Q: A tryptophan sits in the last strand of this target, a pyruvate:ferredoxin oxidoreductase core domain-containing protein. How does an 84-residue minibinder meet it?

Target: MKKIKEVGKEFGKIFGRKYNIIEKYRTDDADFVFVTTGAMSTTVKEAVNYLREKNKKVGLLRLRNYRPFPEKDIQKALENSKKIAVIDNNIAPGFGGIIYPEVRSALYDDKALISDFIVGLGGTRTGLKTFLEIYQKMSKDKKSKKYWLL

Starting binder: SKYEEFKKLVREEAKENDMKRAEVEFYQDEDGNYVLIVEIEDEDGNVFFFKETFPKEDEDELFEKATEVFEKEFGEFLEARRNQ

The predicted pose of the binder on its target:
Amino acid sequence: MKKIKEVGKEFGKIFGRKYNIIEKYRTDDADFVFVTTGAMSTTVKEAVNYLREKNKKVGLLRLRNYRPFPEKDIQKALENSKKIAVIDNNIAPGFGGIIYPEVRSALYDDKALISDFIVGLGGTRTGLKTFLEIYQKMSKDKKSKKYWLL
Amino acid sequence: SKYEEFKKLVREEAKENDMKRAEVEFYQDEDGNYVLIVEIEDEDGNVFFFKETFPKEDEDELFEKATEVFEKEFGEFLEARRNQ
């Protein structure tokens, strides 16, 4: 039972990098964290950098391998966050990329404001402005909501 | 005004679909461009959010386009949340 885990750790050390279930970007001191699963990470990192230059404590948590869903890793990464914006993609029913229910379940007793932002793939461009708007919306919100950003 | 007609359309569509609230904002930003915001929320906390920035040219053309986009996208919002 332990053999597979320990081989994986040794393999990671040998190649000088660690295979992560999640990727954290500036989350340790963040009040506000974006959560993503997709290729949008670069654009979200630009938004984080922009907001950090404005003295906003913003971070990004990217889910790299989320099957099985990494509940404990998410709980630990987000334990001190006050606002969590989950970025979901919903081009069509059954397409995939919806993680809000599982994030909400993992953080079920967390007092953070956790909202879902459904952004378009393939039909609607998602850029830097999108993530700045998400930040602004959640800065004003008092309750968790689900947004369709169109 | 074309803005008042658009606002009335949005509010009527929200009422017909039993939405909890509907808000419409229209203003000029620091660069003089027009900004139009539509936000509609249902009883379950599902929010339709539409924000567009337009050059400071023709206000009437702006609202004709905004009406077309709103009717299409709000219809898709109603369909999509039904499938969630």

A: That is Trp148. The binder's third strand pairs with its strand, while the second helix covers Trp148 and Leu150. The complexes are modeled, and every binding outcome is a prediction drawn from them, not a measurement. Here, residues numbered up to 84 are the binder's and higher ones the target's.

Q: Lys51, in the third strand, forms a salt bridge with the target's Glu133. Would K51Y help or hurt the predicted interaction?

A: Hurt, badly. The mutant has no reliable placement, so the lost salt bridge is only a possible cause. The starting design remains the current lead.

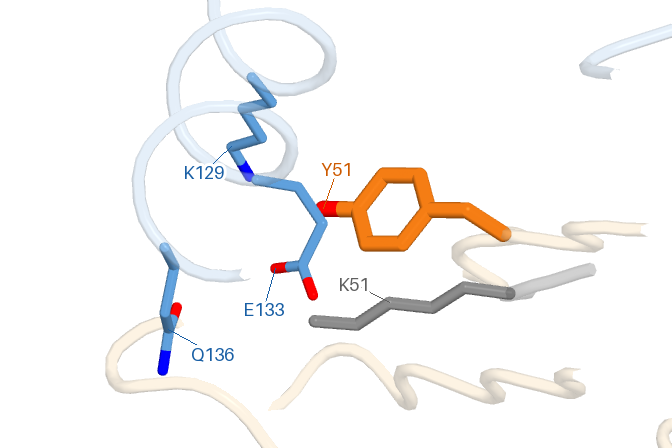
K51Y near target Lys129, Glu133 and Gln136, with the old side chain gray, the new one orange and the target's residues blue. Dashes in these pictures mark polar contacts in a single prediction; a bond that most other predictions lack is treated as absent in the text.

Q: Third-strand Phe50 grazes Leu150, and second-helix Glu73 rests against it. With F50I/E73Y, is the binder expected to become less sticky?

A: No, stickier, and this becomes the current lead. Both new side chains lie against Leu150, and Tyr73 also reaches Gly122. Better burial of the leucine may explain it, though neither mutation can be credited alone.

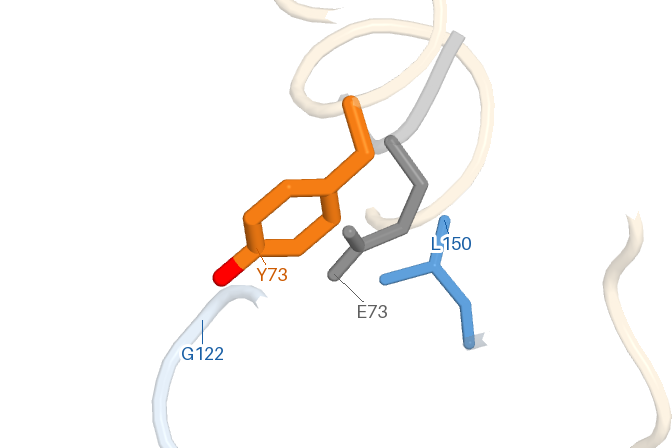
E73Y with target Gly122 and Leu150.

Q: On that background, Lys51 still pairs with Glu133. Is predicted binding lower or higher after K51Y?

A: Much lower. Tyr51 makes a backbone hydrogen bond with Leu150, but in this setting its ring apparently offers nothing to replace the salt bridge.

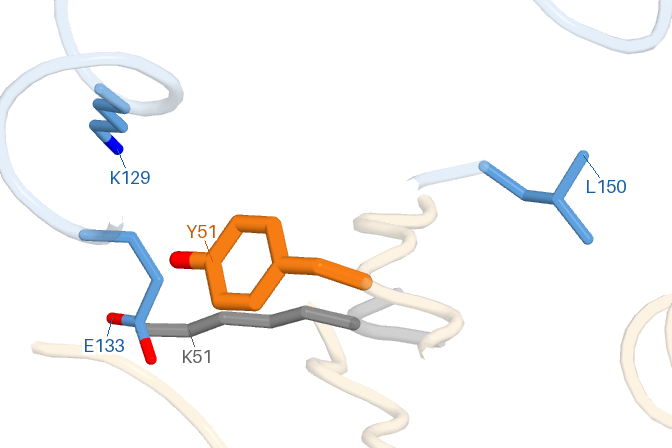
K51Y with target Lys129, Glu133 and Leu150.

Q: Third-strand Phe49 contacts Glu133, Lys137 and Leu149, and its backbone pairs with Trp148 and Leu150. Should F49L count as a predicted gain of binding?

A: No, a loss. Leu49 keeps the backbone bonds and Leu149 but leaves Glu133 and Lys137. The smaller side chain probably underfills the space beside the target's helix here.

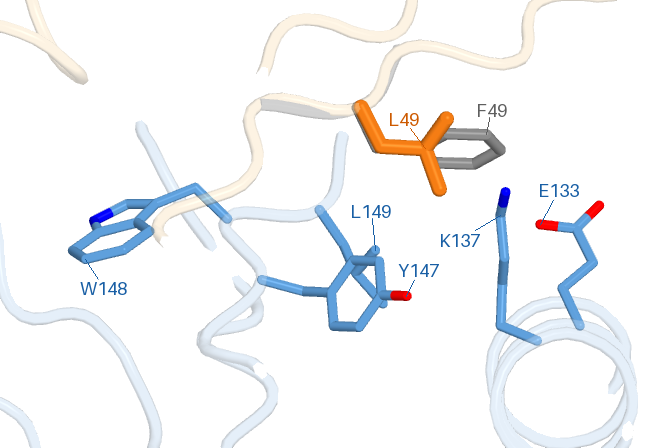
F49L with target Glu133, Lys137, Tyr147, Trp148 and Leu149.

Q: Phe77, in the second helix, lies against Trp148. True or false: F77E strengthens modeled binding.

A: False; it gets far weaker. The binder shifts, with Glu77 touching Pro93 and Trp148 and hydrogen-bonding to the Gly94 backbone, while Tyr73 loses Gly122 and Ala80 loses Trp148. A carboxylate is presumably a poor substitute for a ring against tryptophan.

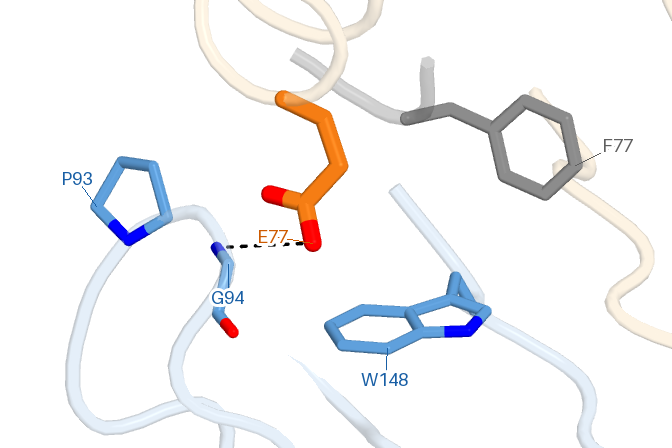
F77E with target Pro93, Gly94 and Trp148.

Q: Second-strand Glu41 lies along Lys145 and forms a salt bridge with it. Would E41D be a step backward?

A: Yes, predicted binding worsens. Asp41 has no lasting target contact, likely because it is one carbon shorter. Arg21 no longer sits near the like-charged Lys145, but that does not compensate.

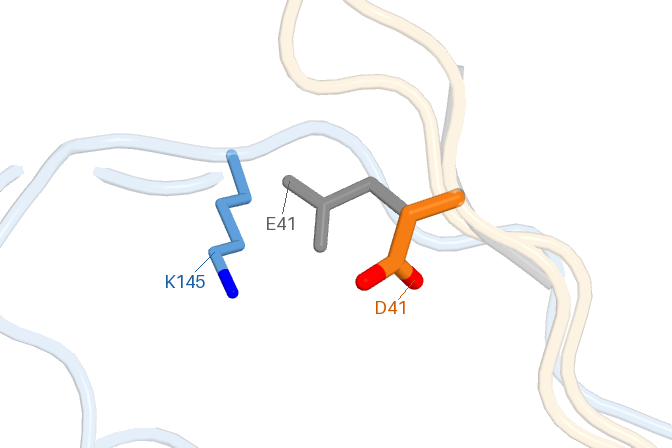
E41D with target Lys145.

Q: In the third strand, Phe49 touches Glu133, Lys137 and Leu149, and Ile50 touches Leu150. Would F49L/I50L help or hurt?

A: Hurt, by prediction. Leu50 still meets Leu150, and Leu49 holds Lys137 and Leu149 but not Glu133. F49L alone also loses ground, so I50L need not be at fault.

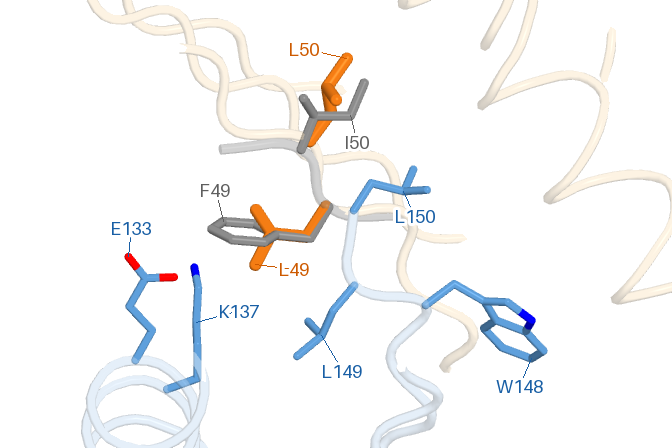
F49L/I50L with target Glu133, Lys137, Trp148, Leu149 and Leu150.

Q: K51L replaces the third-strand lysine paired with Glu133. Does the modeled binder become less sticky?

A: Yes, less sticky. Leu51 leans on Lys129 and Glu133, but this nonpolar contact seems worth less than the salt bridge.

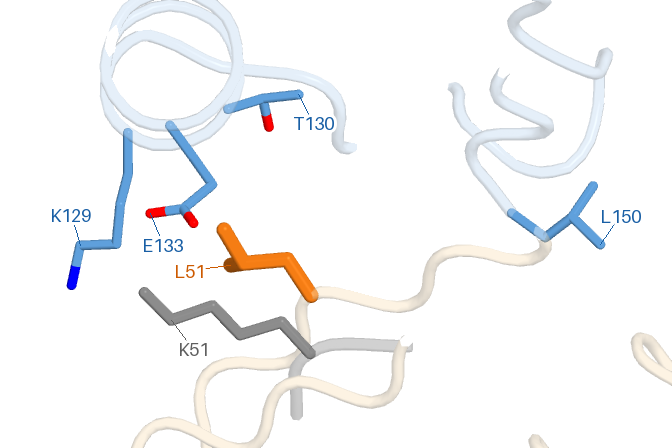
K51L with target Lys129, Thr130, Glu133 and Leu150.

Q: Phe49 and Lys51 share a face of that strand, and both touch Glu133. Is computed binding lower or higher after F49L/K51Y?

A: Higher, making this the current lead, although each mutation alone hurts. Leu49 meets Lys137, Tyr147 and Leu149, while Tyr51 lies on Glu133 and Lys137. Plausibly the smaller leucine makes room for the tyrosine, which covers what phenylalanine vacates. Elsewhere, Tyr27 gains a hydrogen bond to Lys140, Glu52 pairs with Lys129, and Glu39 takes over Lys145 from Glu41, while Gly45 loses its backbone bond with Lys146.

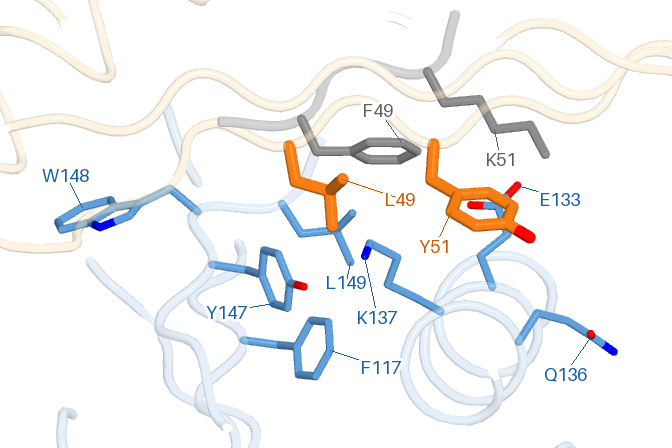
F49L/K51Y with target Phe117, Glu133, Gln136, Lys137, Tyr147, Trp148 and Leu149.

Q: First-strand Arg21 sits near the like-charged Lys145, and second-helix Arg81 rests on Trp148. True or false: R21Q/R81Y strengthens predicted binding.

A: False; it weakens greatly. Neither new residue keeps hold of the target, and the binder shifts, breaking the links from Tyr27 to Lys140, Tyr51 to Lys137 and Glu52 to Lys129. Uncovering Trp148 may outweigh any relief from repulsion, but the two effects cannot be separated.

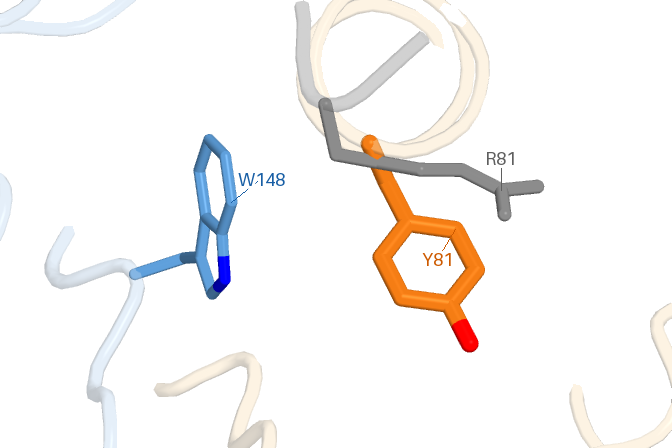
R81Y with target Trp148.

Q: Tyr73, in the second helix, spans Gly122, Thr124 and Leu150. Would Y73K be a step backward?

A: Yes, a large one in the predictions. Lys73 touches Leu150 and hydrogen-bonds to its backbone, but lets go of Gly122 and Thr124. Glu76 also loses Leu121, and Arg81 loses Trp148. The broad ring probably bridges the target's loop and strand as a thin chain cannot.

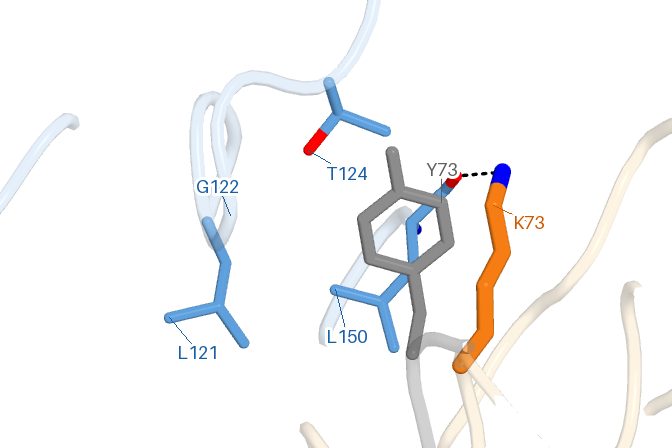
Y73K with target Leu121, Gly122, Thr124 and Leu150.

Q: Third-strand Glu52 pairs with Lys129, and second-helix Ala80 touches Trp148. Is E52D/A80I expected to help or hurt?

A: Hurt, severely. Asp52 loses the salt bridge, and Ile80 still touches Trp148, but in a shifted complex. The shorter acid, the added bulk or both could be responsible.

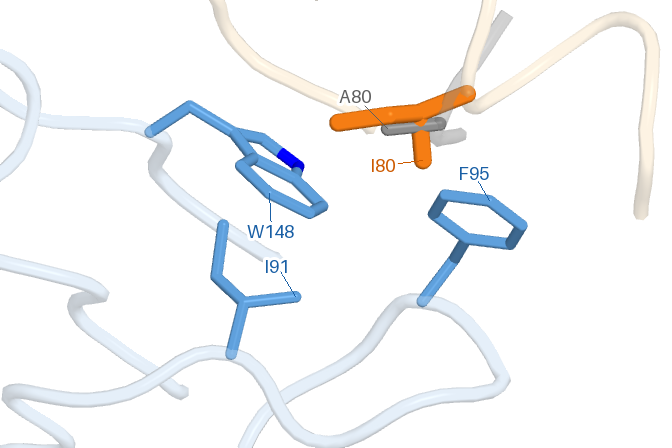
A80I with target Ile91, Phe95 and Trp148, the earlier binder superimposed on the mutant's pose.

Q: Gly45, in the third strand, only brushes Lys146. Does G45D make the binder less sticky?

A: Yes, by prediction. Asp45 forms a salt bridge with Lys143, touches Lys145 and pairs with the Lys146 backbone. However, Tyr27 loses Lys140, Glu39 loses Lys145 and Tyr51 loses Lys137, which may cost more than the new contacts return.

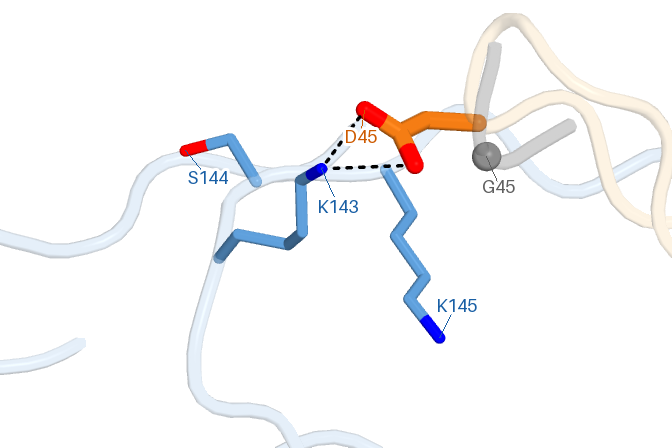
G45D with target Lys143, Ser144 and Lys145, the earlier binder superimposed on the mutant's pose.

Q: In the same strand, Asn46 hydrogen-bonds to Trp148, and Thr53 has a backbone hydrogen bond to Lys129. Is predicted binding lower or higher after N46Q/T53R?

A: Far lower. No dependable arrangement of the complex emerges, so there are no contacts to explain why.

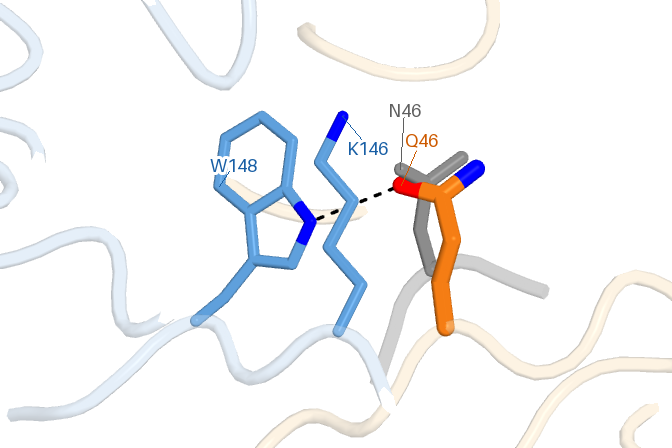
N46Q with target Lys146 and Trp148.

Q: First-strand Tyr27 hydrogen-bonds to Lys140. Should Y27W be considered a gain-of-binding mutant?

A: No, it loses predicted binding. Trp27 finds no stable partner on the target, probably because it lacks the hydroxyl that accepts the lysine's hydrogen bond.

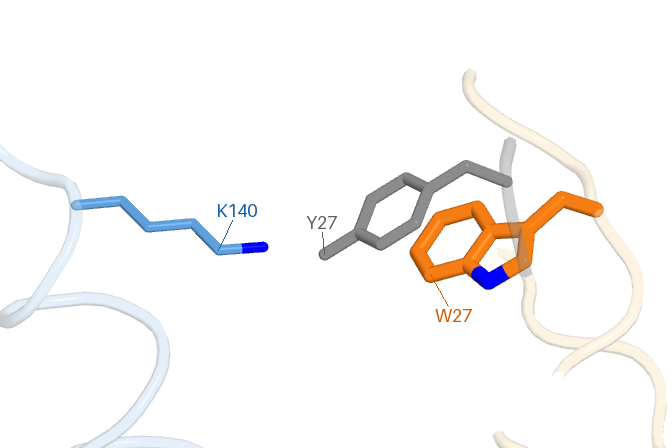
Y27W with target Lys140.

Q: Glu52 pairs with Lys129, while second-helix Glu76 lies against Leu121 and Gly122. True or false: E52A/E76K strengthens computed binding.

A: False; it gets much weaker. Ala52 leaves the target, Lys76 merely grazes Trp148, and the binder shifts, pulling Tyr27 off Lys140 and Tyr51 off Lys137. As with E52D/A80I, losing the Lys129 salt bridge is a plausible cause, though this pair alone cannot establish it.

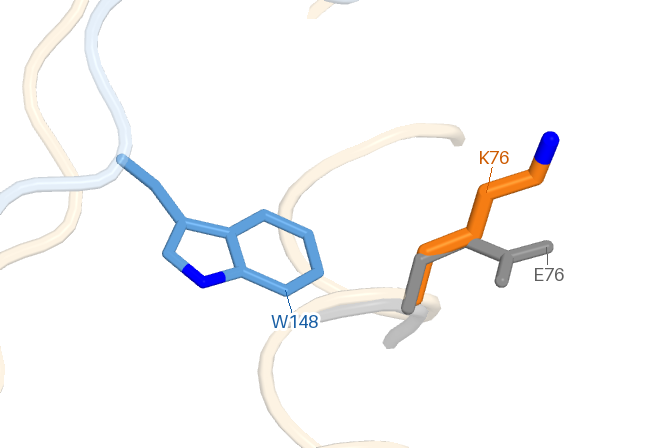
E76K with target Trp148, the earlier binder superimposed on the mutant's pose.

Q: Second-strand Glu39 forms salt bridges with Lys137 and Lys145, and Glu76 touches Leu121 and Gly122. Would E39K/E76W be a step backward?

A: Yes, predicted binding worsens sharply, and the binder cannot be placed with confidence. A lysine facing two target lysines may be repelled, although the bulky tryptophan could also contribute.

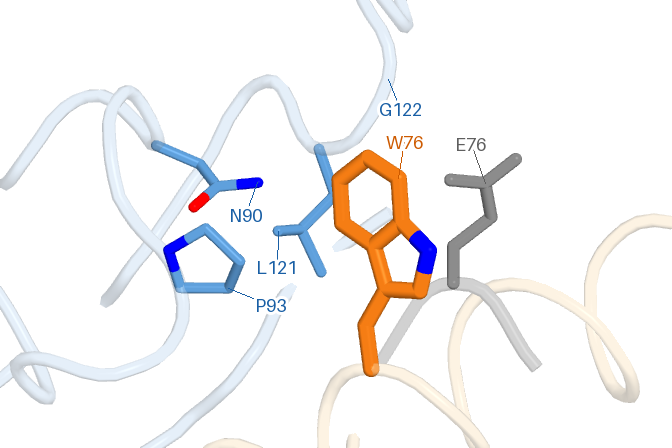
E76W with target Asn90, Pro93, Leu121 and Gly122.

Q: With Glu76 resting on Leu121 and Gly122, would E76K alone help or hurt?

A: Help, by prediction, and it becomes the current lead. Lys76 touches the same two residues, so the contacts do not explain the gain. The result does point to E52A, alone or in combination, as the problem in E52A/E76K.

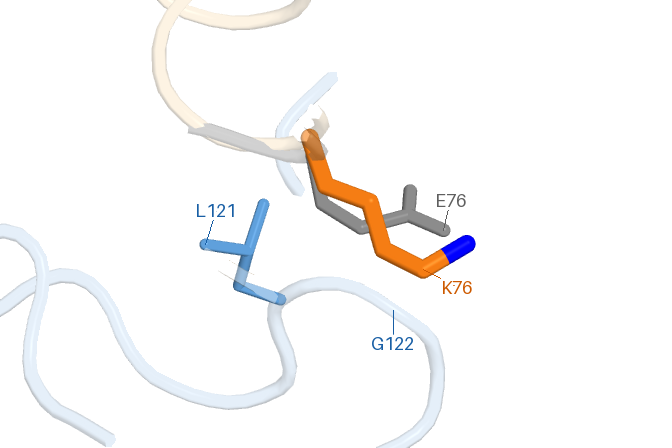
E76K with target Leu121 and Gly122.

Q: Which design is best overall?

A: The one carrying F49L/F50I/K51Y/E73Y/E76K. It is predicted to bind far better than the starting binder, with a confidently modeled interface.

Its sequence: SKYEEFKKLVREEAKENDMKRAEVEFYQDEDGNYVLIVEIEDEDGNVFLIYETFPKEDEDELFEKATEVFEKYFGKFLEARRNQ

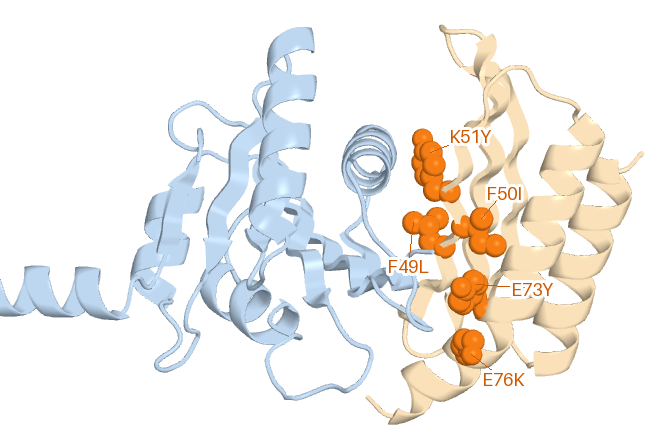
The whole final complex, with the target pale blue, the binder pale orange and the side chains that differ from the start as orange spheres.

Q: What does this target want from a binder?

A: The predictions favor a strand whose positions 47 and 49 pair with the backbone of the target's Lys146, Trp148 and Leu150. Beside the target's helix they favor Leu49 and Tyr51 together, since either alone does worse. Around Leu150 they favor a ring at 73, accompanied by nonpolar Ile50. Over Trp148 they favor aromatic Phe77, with Ala80 and Arg81 alongside, though those two are only changed in double mutants. At 76, lysine is preferred to glutamate.

The target's lysines appear to want partners with enough reach: a hydroxyl at 27 for Lys140 and, less certainly, glutamates at 39 and 52 for Lys137 and Lys129. The predictions disfavor replacing the rings at 73 or 77 with charged chains, shortening an acid that holds a salt bridge, and adding a contact at the edge, as Asp45 does, at the expense of others across the interface.